How can a small protein grip a site where much of the available chemistry is bare backbone? The target, a cysteine rich repeat domain protein from Leptospira, presents a loop in which tryptophan, valine and proline lead into a run of glycines, beside helices that mix charged and nonpolar side chains. A binder has to cover greasy surface without stranding the polar groups next to it.

Target sequence: MKSFYFFTLIIPIYFAIDAAPKKEPPLGLCQKEIGTFCQDRNILNQLMECLKKDESRLSSSCKHQLGSLIEEFKTKMESCKDDRAKFCRWVVPGGGRIIKCLKDRETEISTFCKETLKELYKPLN

Starting binder, a 66-residue minibinder with three helices: QLENINFDPEKYIKKDPELQEIYDEFLEEYGDYDNGKFYSKEEIKEYFKKYKKFAKAYIKRVKKLQ

In silico complex, binder last:
Amino acid sequence: MKSFYFFTLIIPIYFAIDAAPKKEPPLGLCQKEIGTFCQDRNILNQLMECLKKDESRLSSSCKHQLGSLIEEFKTKMESCKDDRAKFCRWVVPGGGRIIKCLKDRETEISTFCKETLKELYKPLN
Amino acid sequence: QLENINFDPEKYIKKDPELQEIYDEFLEEYGDYDNGKFYSKEEIKEYFKKYKKFAKAYIKRVKKLQ
């Protein structure tokens, strides 16, 4: 027990520093806005949509972080292009219908598309 | 509206050139909505106007063929 205590004081700091650049909370600069007018959403995709709808109410830092995250997922959704054409070609865009169609086909779509959808459906508390 | 009626473009759109044109115009403008593109409040208002135009035409076609 005491060796773990000594180990945890030094090694957790060392490991956290080594991995810190990859583990920042998504929309961490938007926490005030989320608590003010997006508090009824808890999934990343829903939060991004809610914040974008009221873009004029965002602080500069929140707006910039949101924009970067949107661009990231625009790129990642290219991994779903073929799956969408194959399984969801006739789905009417809007209301989350395309993402839902792909999610319902989770066992049939590509691994990269599935991983992107997992990120979009991630709960953020 | 469209949620209450099965969406079947092979049955109702493919054989109706006027409806096909309305649908193609809608997809050209909004095909990437909820596929990695996020919209402002004003863009969502415009989307709903175009969605309603398409949905009305589609439902009219479905009713005509029933």

All structures and outcomes here come from computation rather than measurement. Each trial alters the running best, initially the starting binder, and is compared with it.

Trial 1. Binder G31, in the loop after helix 2, hydrogen bonds through its backbone to target R84. What does G31P do?

Prediction: Predicted affinity falls. The variant has no reliably modelled binding position, so its contacts are unknown. Proline restricts the backbone far more than glycine and may deny the loop its shape.

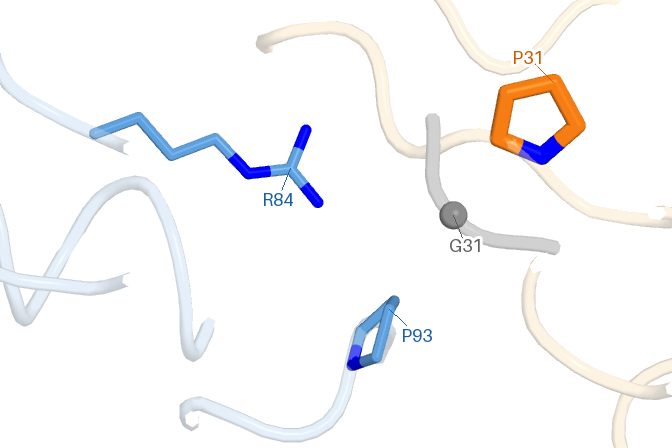
G31P overlaid on the earlier pose, with the old residue in gray, the new one in orange, and target R84 and P93 in blue. Only one of the repeated predictions is pictured each time, with dashes for its possible hydrogen bonds; a bond that most other predictions lack is treated as absent in the text.

Trial 2. Binder E42, in helix 3, makes no lasting contact with the target. What follows from reversing its charge with E42K?

Prediction: The substitution is predicted to be deleterious, and the binder's placement becomes uncertain. Direct contacts do not explain this result.

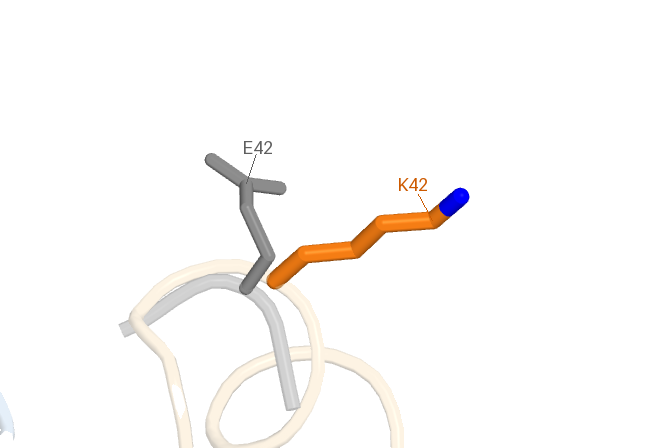
E42K overlaid on the earlier pose, with no target residue near enough to draw.

Trial 3. Binder loop residue D34 hydrogen bonds to the backbone of target G94, G96 and R97, and rests against G94, G96 and I98. How does an aromatic ring fare here, in D34F?

Prediction: Predicted affinity decreases, and no dependable complex emerges. Phenylalanine cannot accept hydrogen bonds from backbone NH groups as a carboxylate can, which probably accounts for the loss.

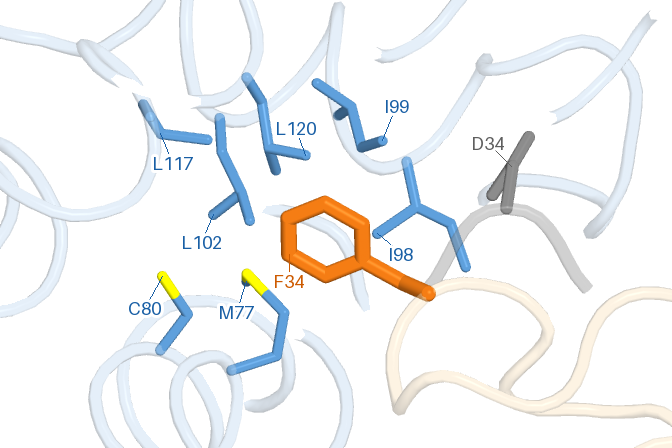
D34F with target M77, C80, I98, I99, L102, L117 and L120.

Trial 4. Binder F54, in helix 3, only grazes target V92. What is the effect of F54E?

Prediction: Predicted affinity falls, leaving the binding geometry unresolved. A charge may be unwelcome beside valine, or the ring may be needed to hold the binder's own helices together.

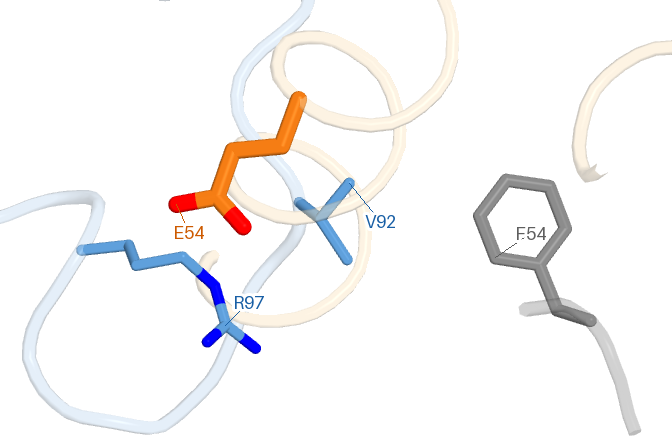
F54E overlaid on the earlier pose, with target V92 and R97.

Trial 5. Return to binder D34, with its bonds to the target's loop backbone and its contact with target I98. What about a branched aliphatic side chain, D34I?

Prediction: Predicted affinity falls sharply, with no trustworthy pose to inspect. Both nonpolar replacements lose ground, suggesting that aspartate's polar bonds matter more than extra greasy surface.

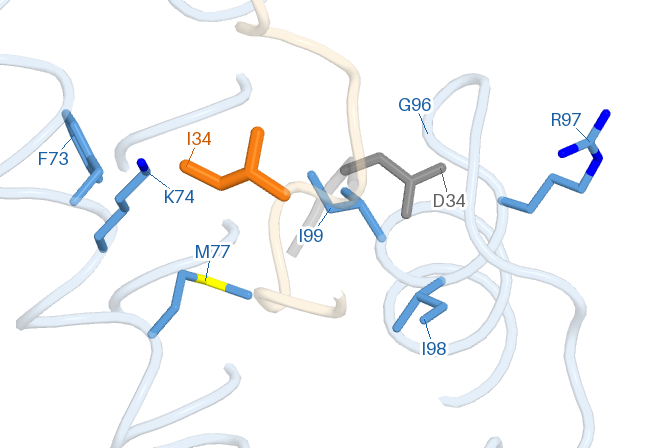
D34I with target F73, K74, M77, G96, R97, I98 and I99.

Trial 6. Binder loop residue F38 lies against target N45, M48, E49, K52 and I70. How does F38T change things?

Prediction: This substitution is predicted to be strongly deleterious, and the binder cannot be placed with confidence. Small, polar threonine probably cannot cover this helical patch as the ring does.

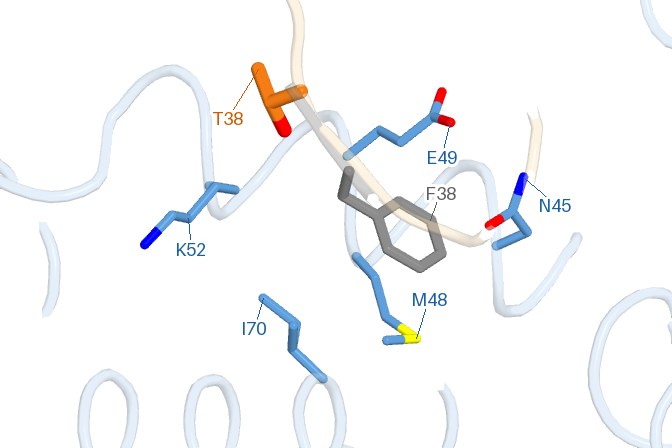
F38T with target N45, M48, E49, K52 and I70.

Trial 7. Binder Y30, at the end of helix 2, just brushes target P93. What happens with Y30V?

Prediction: Predicted affinity rises sharply, and Y30V enters the running best. V30 settles against target P93, and binder F7, P9 and K14 gain contacts with target R97, V91 and W90, respectively. Meanwhile binder L27 leaves P93, and the hydrogen bonds from binder G31 to target R84 and from binder D34 to target R97 disappear. Compact valine may fit the proline ring better and let the binder reseat itself.

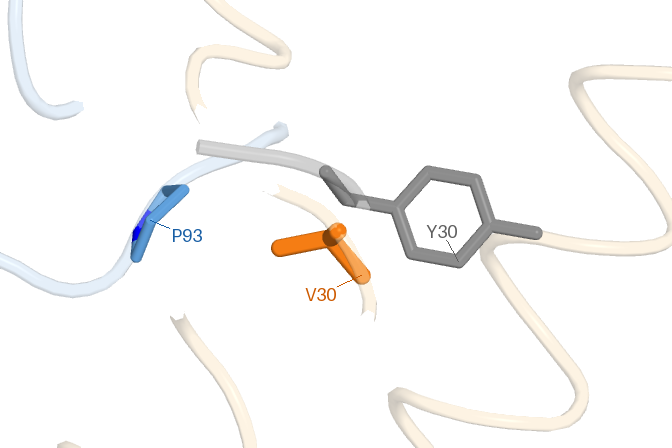
Y30V with target P93.

Trial 8. In the running best, binder G31 now only skims target R84 and P93. What does G31P do in this setting?

Prediction: Predicted affinity decreases steeply. P31 hardly reaches R84, binder V30 loses target P93, and binder P9 loses target W90 and V91. The hydrogen bond to R84 is already absent, so a distorted backbone is the likelier cause.

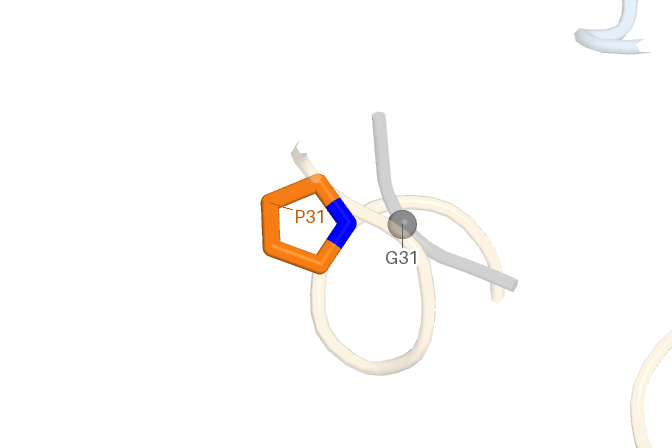
G31P, with no target residue close enough to draw.

Trial 9. Binder I5, in the opening loop, lightly touches target R97, while binder E21 in helix 2 and K64 in helix 3 have no stable target contacts. How do I5F, E21K and K64E fare together?

Prediction: The combination is predicted to be strongly deleterious. None of the new side chains steadily engages the target. Binder F7 loses target R97 and binder Y23 loses its packing against target V91 and P93, although binder L27, N35 and Y51 gain contacts. The blame cannot be assigned to any one substitution.

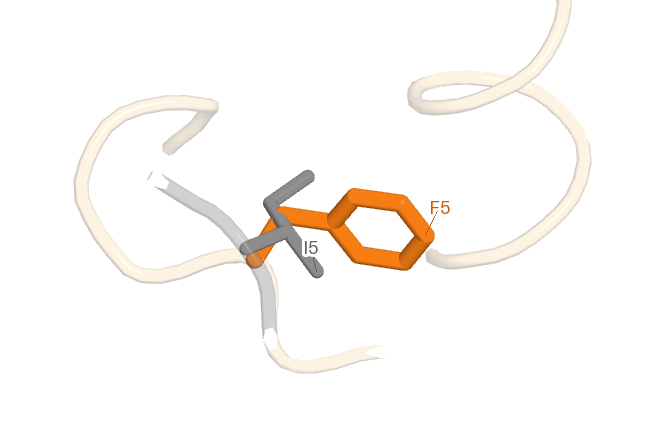
I5F with the old binder overlaid on the new pose and no target residue near enough to draw.

Trial 10. Binder G31 sits at the fringe of target R84 and P93. What comes of giving it a bulky side chain, G31I?

Prediction: There is a large fall in predicted affinity. I31 does lean on target R84, and binder L27 regains target P93, but binder F7, P9 and Y33 lose target R97, V91 and G94, respectively. Taken with the proline trials, this suggests that the loop needs a backbone shape that comes easily to glycine.

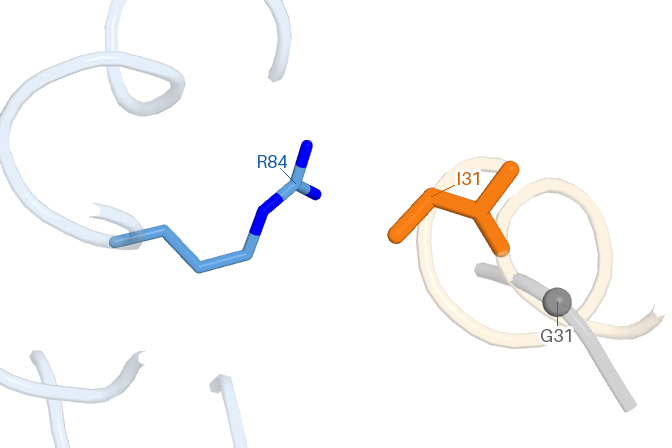
G31I with target R84.

Trial 11. The next binder loop residue, D32, makes only glancing contact with target R84. What does D32Y bring?

Prediction: Predicted affinity decreases greatly, and the complex is too uncertain to read. Aspartate may offer a loose attraction to the arginine or support the loop's shape, but its sparse contacts do not settle the matter.

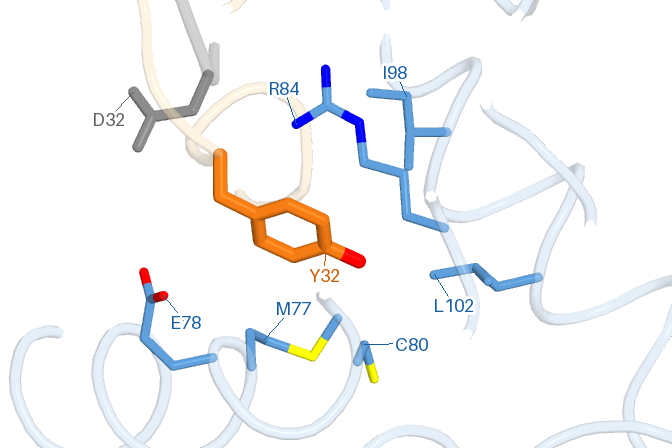
D32Y with target M77, E78, C80, R84, I98 and L102.

Trial 12. Binder Y47, in helix 3, covers target P93 and G94 and hydrogen bonds to the P93 backbone. What happens when Y47F removes its hydroxyl?

Prediction: Predicted affinity falls steeply. The ring still covers P93 and G94, but the hydrogen bond is gone. Binder F7, P9 and V30 also lose contacts, while binder L27 regains target P93. The hydroxyl probably fixes the binder's alignment on the target loop.

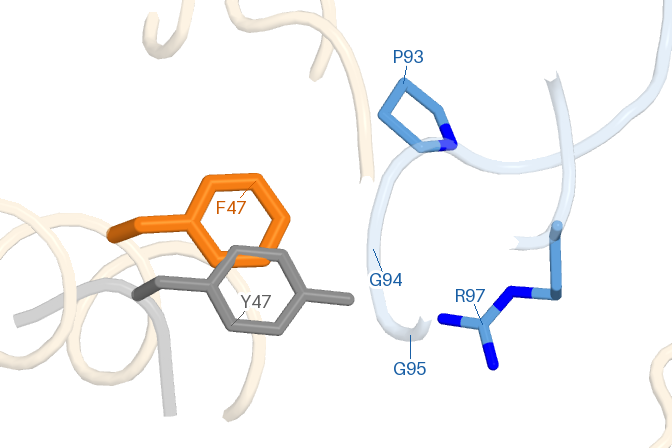
Y47F with target P93, G94, G95 and R97.

Trial 13. Binder E3, in the opening loop, grazes target R97. Binder F38 occupies the patch around target M48 and I70, and binder K41, in helix 3, touches target K53 and forms a salt bridge with target D54. What is the joint effect of E3M, F38I and K41I?

Prediction: Together they are predicted to be highly deleterious, with no credible binding arrangement. Losing the ring would fit the F38T result, but the salt bridge is also removed, and the effects cannot be separated.

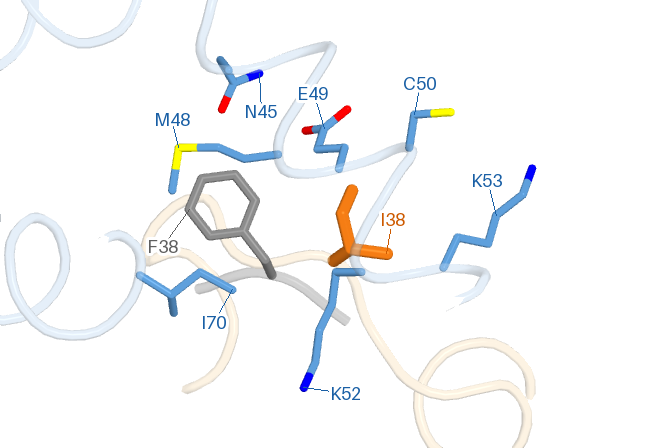
F38I overlaid on the earlier pose, with target N45, M48, E49, C50, K52, K53 and I70.

Trial 14. Binder loop residue K37 has no persistent partner on the target. What does trimming it with K37A do?

Prediction: Predicted affinity increases, and K37A joins Y30V in the running best. A37 nestles against target M48 and E49. Neighboring binder F38 trades target N45 and E49 for F73 and K74, binder D34 recovers its bond to the target R97 backbone, and binder P9 loses target V91. A methyl group seems to fit where lysine does not, letting the ring move to more hydrophobic surroundings.

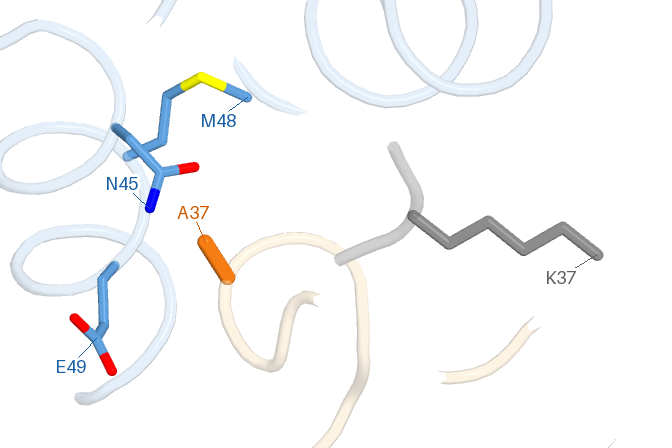
K37A with target N45, M48 and E49, the old binder overlaid on the new pose.

Trial 15. Binder Y23, in helix 2, hydrogen bonds to the backbone of target R89 and V91 and lies along target W90, V91, V92 and P93. How does Y23R compare?

Prediction: Predicted affinity decreases. R23 keeps the hydrogen bonds but packs only against W90, and it brings a positive charge near target R89. Reduced packing and repulsion probably outweigh a new salt bridge from binder D32 to target R84 and the return of binder P9 to target V91.

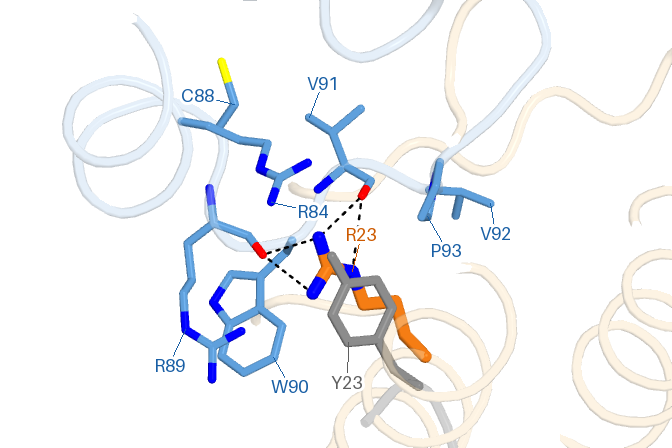
Y23R with target R84, C88, R89, W90, V91, V92 and P93.

Trial 16. Binder E3 now has no steady partner, binder P9 in helix 1 rests on target W90, and binder V30 rests on target P93. What results from E3A, P9L and the reversion V30Y?

Prediction: The set is predicted to be beneficial and is carried forward. L9 spans target W90 and V92, A3 stays uninvolved, and Y30 only brushes P93. Binder E10 meets W90 as binder K14 and Q20 leave it. The backbones of binder G31 and Y33 gain hydrogen bonds to target R84 and G94, respectively, while binder Y23 loses its bond to target R89. Leucine's wider nonpolar reach is a plausible contributor, but no trial isolates it.

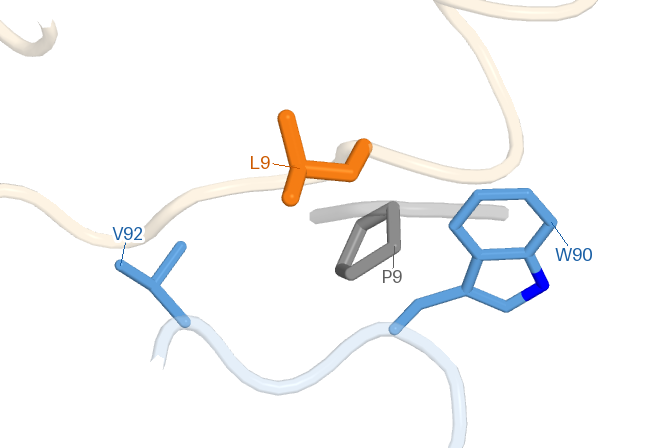
P9L with target W90 and V92, the old binder overlaid on the new pose.

The overall best is the design from trial 16, with predicted affinity far above that of the start. It carries E3A, P9L and K37A, with position 30 back at tyrosine.

Final sequence: QLANINFDLEKYIKKDPELQEIYDEFLEEYGDYDNGAFYSKEEIKEYFKKYKKFAKAYIKRVKKLQ

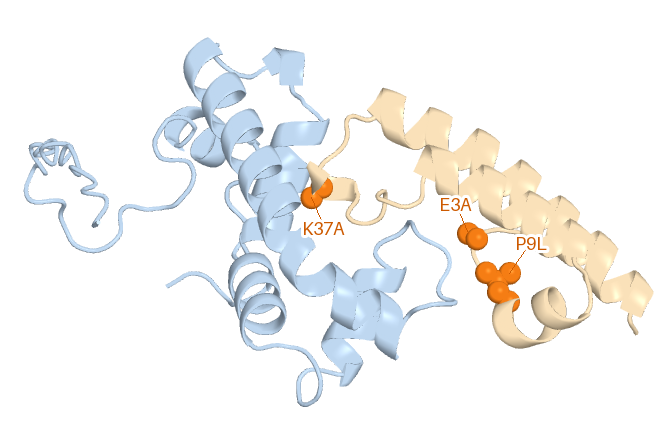
The final complex, with the target in pale blue, the binder in pale orange and side chains that differ from the start as orange spheres.

What, then, does this target want? Along its exposed loop backbone, the predictions favor hydrogen bonding partners: aspartate at binder position 34, which ends up bonded along target G94 to I99, and tyrosine at 47, with its hydroxyl on target P93. Around target W90, V92 and P93 they favor nonpolar cover, including binder Y23 and F54 and possibly L9. Binder position 30 is less settled, since valine helps greatly in the starting design yet the best design has tyrosine.

Against the target's helices, the predictions favor a small residue at binder position 37, beside target M48 and E49, and an aromatic ring at 38 reaching target M48, I70, F73 and K74. They also favor keeping binder G31, D32 and E42, however modest their contacts look. They disfavor rigidity or bulk at binder position 31, nonpolar side chains at 34, loss of the ring at 38 or the hydroxyl at 47, a negative charge at 54, and a positive charge at 23, next to target R89.